# Shaping a nanobody against a bacterial DUF1330 domain-containing protein

The target, a bacterial DUF1330 domain-containing protein: MEAYFIISYDIVDFETFQNYPPAVLGILQQYGGELLVSDTDAVVIEGERKMMHAIIKFPSQEMAMECFNSEEYQAVRAFRVNSTKDNTVIMAKAFNPNA

The starting nanobody, numbered sequentially along its chain: QVQLVESGGGLVQPGGSLRLSCAASGFDPDKEEWISLGWFRQAPGQGLEAVAAILIIFNMIYYADSVKGRFTISRDNSKNTLYLQMNSLRAEDTAVYYCAARVWRLSDPLNSDVYWGQGTLVTVSS

In silico complex, binder last:
Amino acid sequence: MEAYFIISYDIVDFETFQNYPPAVLGILQQYGGELLVSDTDAVVIEGERKMMHAIIKFPSQEMAMECFNSEEYQAVRAFRVNSTKDNTVIMAKAFNPNA
Amino acid sequence: QVQLVESGGGLVQPGGSLRLSCAASGFDPDKEEWISLGWFRQAPGQGLEAVAAILIIFNMIYYADSVKGRFTISRDNSKNTLYLQMNSLRAEDTAVYYCAARVWRLSDPLNSDVYWGQGTLVTVSS
Repeated sequence: MEAYFIISYDIVDFETFQNYPPAVLGILQQYGGELLVSDTDAVVIEGERKMMHAIIKFPSQEMAMECFNSEEYQAVRAFRVNSTKDNTVIMAKAFNPNA
Repeated sequence: QVQLVESGGGLVQPGGSLRLSCAASGFDPDKEEWISLGWFRQAPGQGLEAVAAILIIFNMIYYADSVKGRFTISRDNSKNTLYLQMNSLRAEDTAVYYCAARVWRLSDPLNSDVYWGQGTLVTVSS
């Protein structure tokens, strides 16, 4: 069953942050990850937004967690964590109403 | 050979406007590379500050808190030109402004090359 990382954060240190997208995208692909949304200009319909909103699709929850826990990803995670605040990183399952 | 040339600096009164331009040559920002184009500034006796930047492939735009709502970064891809529209200028915006390009390659995404322009002086004074 497909899984999604649903992500938001504010960027507070662009110099550090700009290293993160180039470093992470190939790692996501190694684990079957597909970046569906990466939006710094998301439109508020209700509530409040962060500076960044992103969604990454994986073939399974297992693949998503293998990516996140991988040595490759953990080595570059600091680029995001040290440059952002109010991070949300949530894994959600694909909706399947016929199961 | 990547080259960046700034223009548009000068003397302006508080509350005024300037538009900086950065002509870029020697690279193709639409290739399979990660490129950040940005404006940085250095006031006398201060460190370098990132003012505004575009991370092209993600269409991500960053502004420093000190310039949000007053400065607008943009680019004209057909002319390989980066712009910074600076409105409502204040004395604290006085600095040398630098255009910069940072390039990551898909084959080596943990390393980047950084290219700088020569800088253009902006002075905001009555």

Every structure and every verdict on binding came from a prediction of the interface, not from measurement.

## Around the target's helical face

The first mutant combined S36G in CDR1 with L55V in CDR2, and the modelled interface deteriorated. Glycine lacked the hydroxyl with which binder S36 had hydrogen-bonded to target Q18. Valine kept leucine's contact with target P21 and added F14, while binder F58 gained a backbone hydrogen bond to target S38. These gains apparently did not offset the lost bond and the separation of binder W34 from target L25.

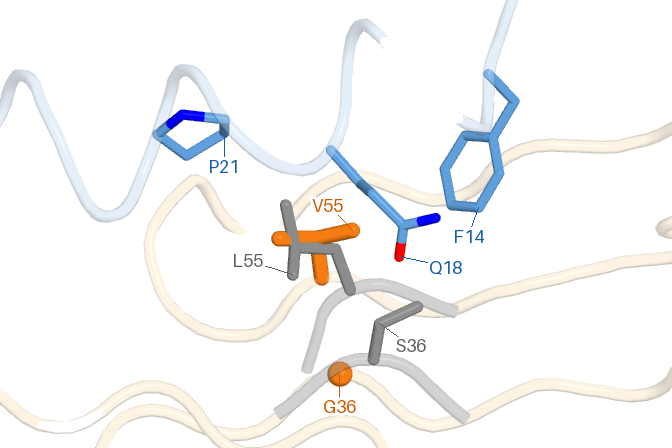
L55V and S36G beside target F14, Q18 and P21, with old side chains gray, new ones orange and target residues blue. Dashes in these pictures mark polar contacts in a single prediction; only those that persist from model to model count as bonds in the text.

With S36L/R102F/P109F, the modelled interaction got much weaker. The mutations removed both the serine's bond to target Q18 and the salt bridge from CDR3 residue R102 to target E15; binder P109 had only grazed target P22 and A23. No reliable complex was predicted, perhaps because hydrophobic groups suited the polar partners poorly.

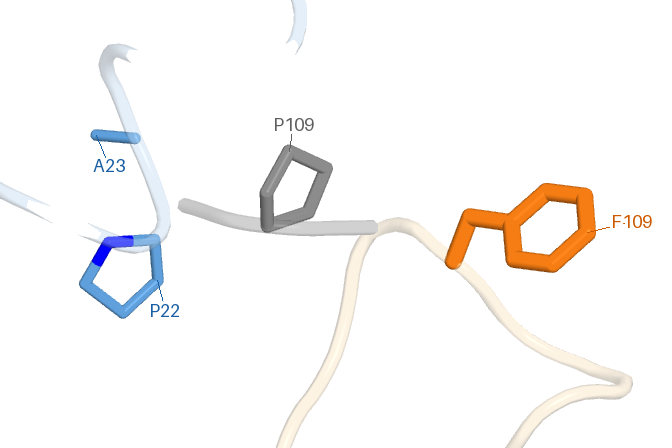
P109F laid onto the incumbent's pose, near target P22 and A23.

Y62T/P109G/L110F was expected to be a far weaker binder. In the incumbent, still the starting design, Y62 in CDR2 rested against target F14 and L110 in CDR3 against target A23. The mutant could not be placed with confidence, so the lost aromatic ring, looser loop and added bulk all remained possible causes.

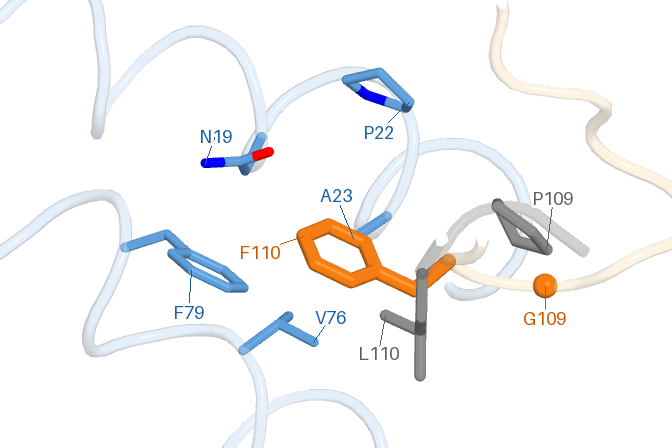
L110F and P109G with target N19, P22, A23, V76 and F79.

The single CDR3 mutation R105T made the modelled interface deteriorate sharply. The arginine had no stable contact with the target, yet the mutant lacked a dependable binding orientation. The contacts did not explain this.

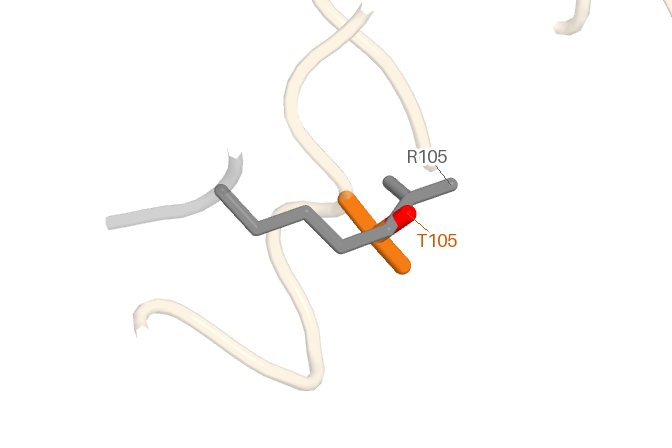
R105T laid onto the incumbent's pose, with no target residue close enough to draw.

## CDR1, CDR2 and their target partners

K31T/W34Y in CDR1, together with V103A in CDR3, improved the modelled interface and became the incumbent. Binder Y34 lay against target P22 and L25 just as tryptophan had, so a smaller aromatic ring could cover this hydrophobic patch. Binder positions 31 and 103 made no lasting contact before or after. The contacts left the gain unexplained, and no single mutation could be credited.

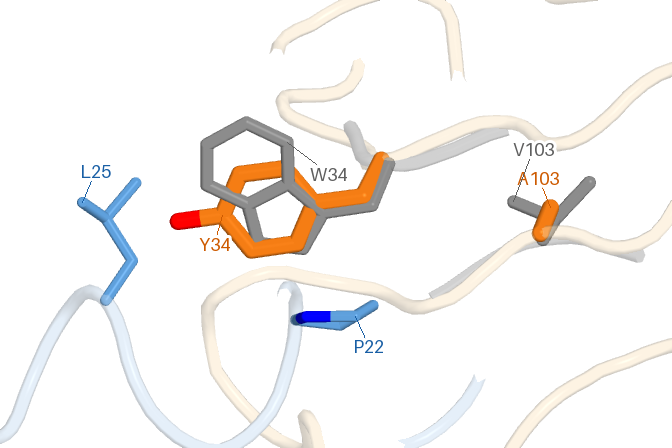
W34Y and V103A with target P22 and L25.

Adding S36N/F58Y/I61L weakened the modelled interaction. In CDR2, Y58 retained phenylalanine's contacts with target P21 and L25 and also reached L35 and S38, while binder position 61 kept its backbone hydrogen bond to target T40. Binder N36, however, only brushed target Q18. The missing hydrogen bond was a plausible cost: a polar group needs the right reach and angle to replace another.

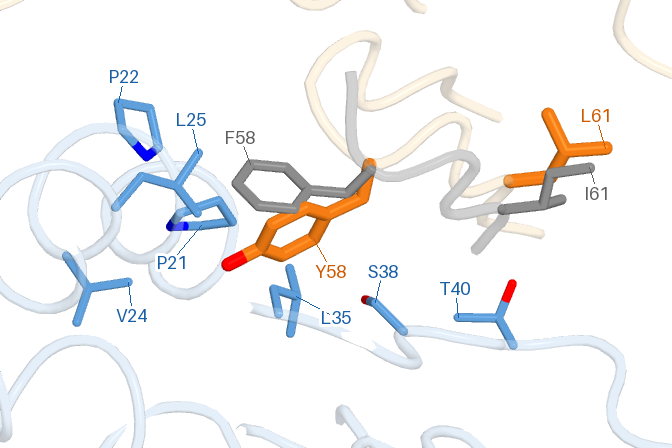
F58Y and I61L with target P21, P22, V24, L25, L35, S38 and T40.

For S36R/Y62G/R102P, the prediction was a much weaker binder. Glycine removed the ring that the incumbent laid against target I11, F14 and M51, proline removed the charge paired with target E15, and a long arginine replaced the small partner of target Q18. Any of these could have explained why no credible complex emerged.

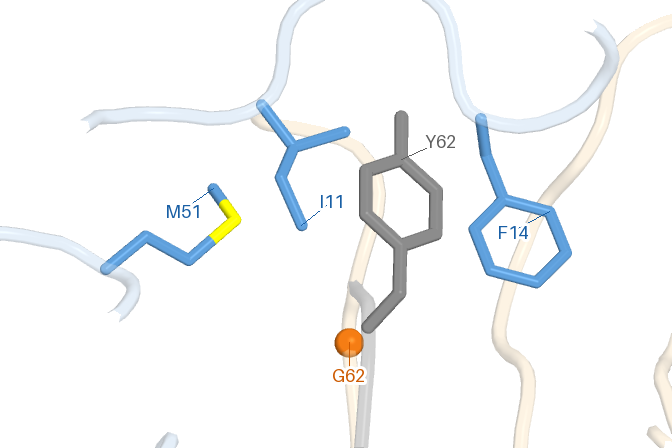
Y62G laid onto the incumbent's pose, near target I11, F14 and M51.

The modelled interface also deteriorated greatly with S36R/I61L/Y62R. Binder R102 was retained this time, but the mutant's placement was still uncertain. Arginine may have been too large for the serine's place beside target Q18, and too highly charged to replace tyrosine on the nonpolar patch of target I11, F14 and M51.

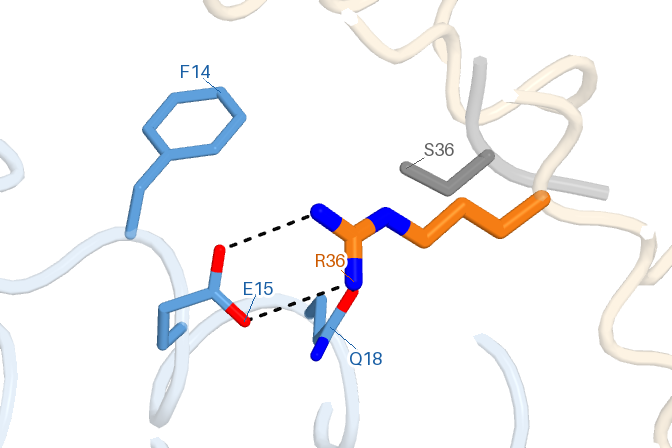
S36R with target F14, E15 and Q18.

Y34L/N59D made the modelled interaction far weaker. Binder Y34 had covered target P22 and L25, whereas N59 in CDR2 had scarcely reached target T40. Losing a flat ring that suited the proline, or adding a negative charge at the rim, might have been responsible, but there was no trustworthy structure to tell.

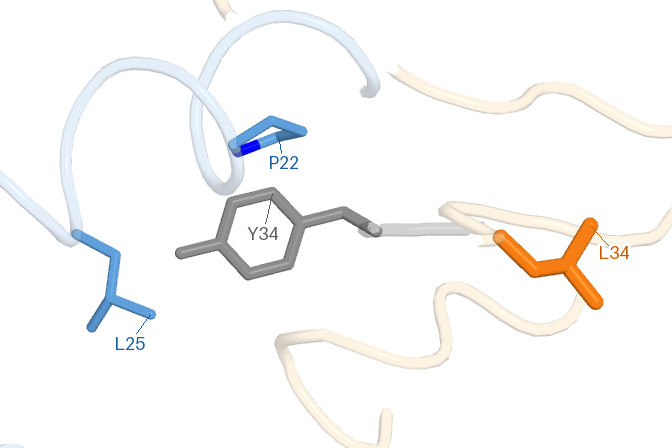
Y34L laid onto the incumbent's pose, beside target P22 and L25.

The CDR1 mutant D30E/E33A/S36Y was expected to bind much more weakly. Neither original acidic residue had engaged the target consistently, so suspicion fell on the bulky tyrosine replacing the serine bonded to target Q18. With no reliable model of the complex, that remained an inference.

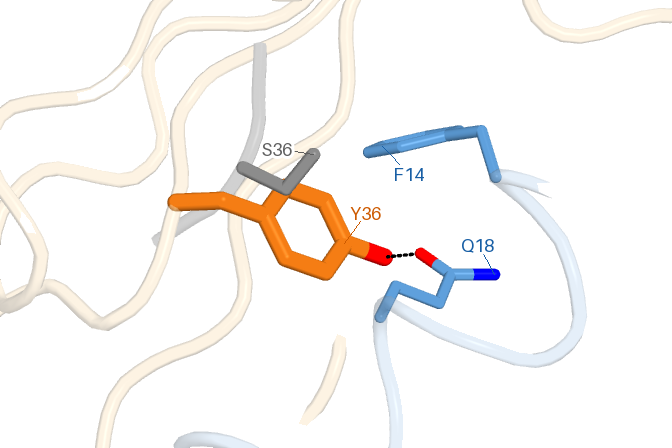
S36Y with target F14 and Q18.

## The CDR2 surface and CDR3 position 104

With Y34L/M60I/W104H, the modelled interface deteriorated. Binder L34 lost tyrosine's hold on target P22 and L25, and H104 lost tryptophan's on target Q18, N19 and P22. In CDR2, I60 kept methionine's contacts with target F17, T40 and M52, though not I11. Binder L55 and I57 picked up helical contacts, apparently too little to make up for the large aromatic surfaces.

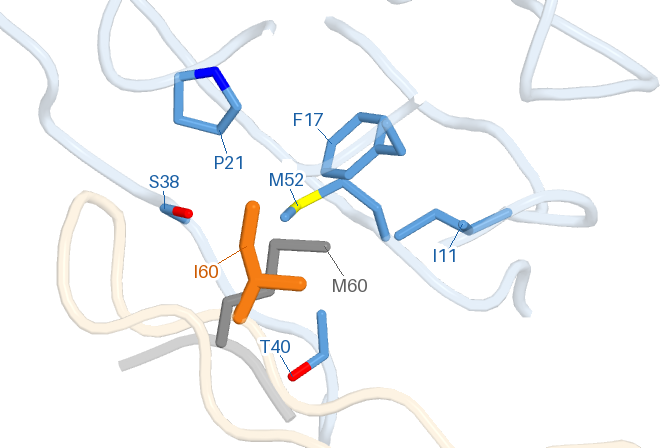
M60I with target I11, F17, P21, S38, T40 and M52.

A far weaker modelled interaction followed L55Y/W104N. Binder L55 had sat against target P21, where tyrosine may have been crowded, and asparagine offered little of the surface that W104 had spread over target Q18, N19 and P22. The new contacts could not be established.

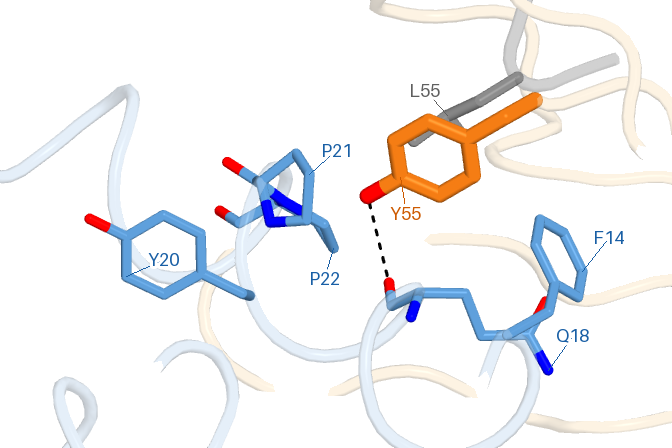
L55Y with target F14, Q18, Y20, P21 and P22.

A53W/Y62L/W104Q was likewise expected to be a much weaker binder, and yielded no convincing bound arrangement. Binder A53 and Y62 had both met target F14, so tryptophan may have overfilled one space while leucine fitted the other poorly. Removing the binder's ring from target Q18, N19 and P22 was another possible cost.

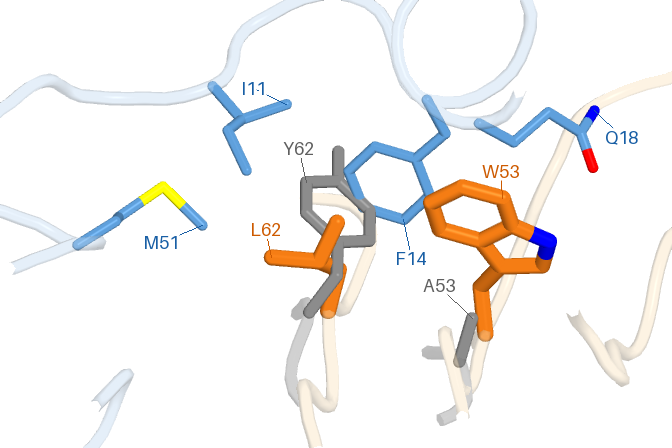
Y62L and A53W with target I11, F14, Q18 and M51.

M60I alone strengthened the modelled interaction and was carried forward. Isoleucine again gave up target I11 while holding F17, T40 and M52, and binder F58 gained a backbone hydrogen bond to target S38. The branched, less flexible side chain may have seated CDR2 better against the target strand. This also placed the earlier deterioration of Y34L/M60I/W104H with the aromatic replacements, which had masked a useful mutation.

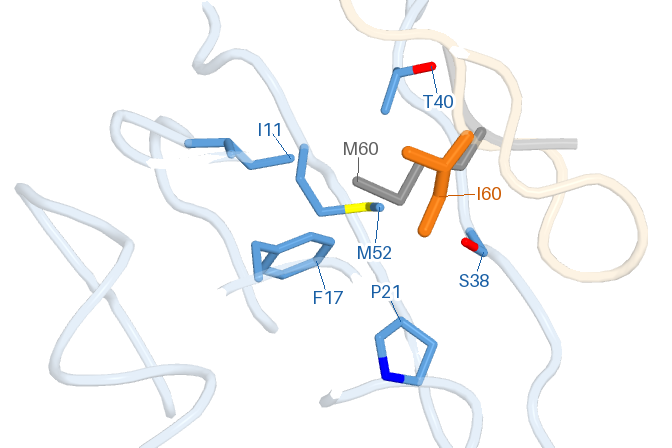
M60I among target I11, F17, P21, S38, T40 and M52.

On this new incumbent, I61Q/W104Q caused a large deterioration of the modelled interface. Binder Q61 preserved the backbone bond to target T40, but Q104 no longer held target Q18, N19 or P22. Binder Y34 also left target P22 and L25, and F58 left target P22, despite new contacts from binder L55 and I57. The tryptophan may therefore have helped position the other aromatic residues.

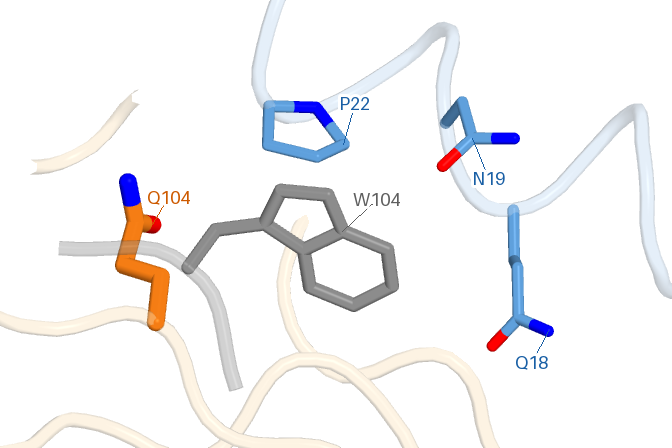
W104Q with target Q18, N19 and P22.

## CDR2 along the target strand

I57G in CDR2 and N111T in CDR3 together improved the modelled interface, giving a new incumbent. Neither position touched the target steadily before or after. Elsewhere, binder N59 gained a hydrogen bond to the backbone of target S38 and binder W104 gained one to target N19, while binder L110 left target A23. Glycine's backbone freedom might have let CDR2 settle, but the mutations were not tested separately.

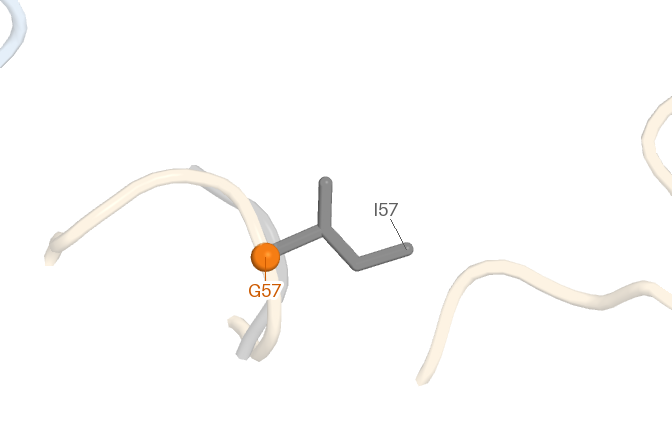
I57G, with no target residue near enough to draw.

I61N left the modelled interaction essentially unchanged, and the incumbent stayed. Both isoleucine and asparagine bonded to target T40 through the binder's backbone, which probably explained the tolerance. It also pointed, without proof, to W104Q as the costly part of I61Q/W104Q.

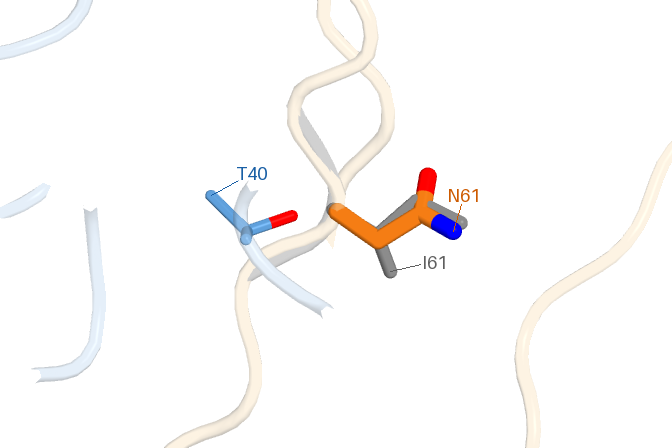
I61N beside target T40.

## The whole interface

The best design carried K31T/W34Y/I57G/M60I/V103A/N111T. Its interface was predicted with confidence, and it was expected to be a far stronger binder than the starting nanobody.

Its sequence: QVQLVESGGGLVQPGGSLRLSCAASGFDPDTEEYISLGWFRQAPGQGLEAVAAILIGFNIIYYADSVKGRFTISRDNSKNTLYLQMNSLRAEDTAVYYCAARAWRLSDPLTSDVYWGQGTLVTVSS

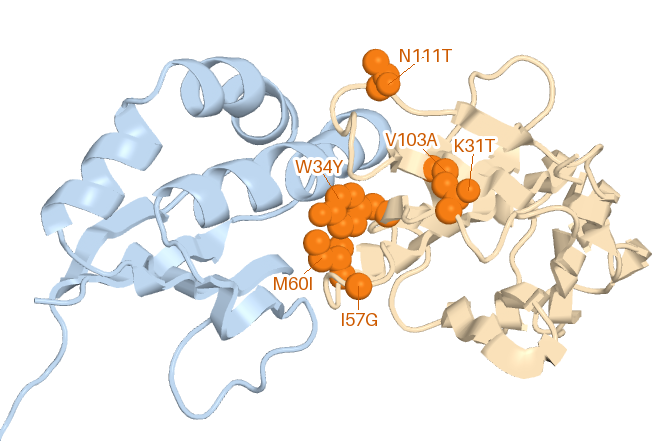
The final complex, with the target pale blue, the binder pale orange and side chains that differ from the start as orange spheres.

Against the target's helical face, the predictions favored aromatic binder residues: Y34 on target P22 and L25, F58 on target P21, P22 and L25, and W104 across target Q18, N19 and P22. They also favored a small hydrogen-bonding serine at binder position 36, facing target Q18. Binder R102 still lay against that glutamine, although its salt bridge was absent from the final model.

In CDR2, the preferred design set a small A53 against target F14, L55 against target P21, a branched I60 against target F17, P21, T40 and M52, and an aromatic Y62 over target I11, F14 and M51. Hydrogen bonds involving backbone atoms tied binder F58 and N59 to target S38, and binder I61 to target T40.

The predictions disfavored mutants that replaced binder S36, Y62, R102 or W104, or put leucine at position 34, although these changes always came with others. R105T was unfavorable on its own despite the arginine's lack of steady contact, so positions outside the modelled interface also called for care.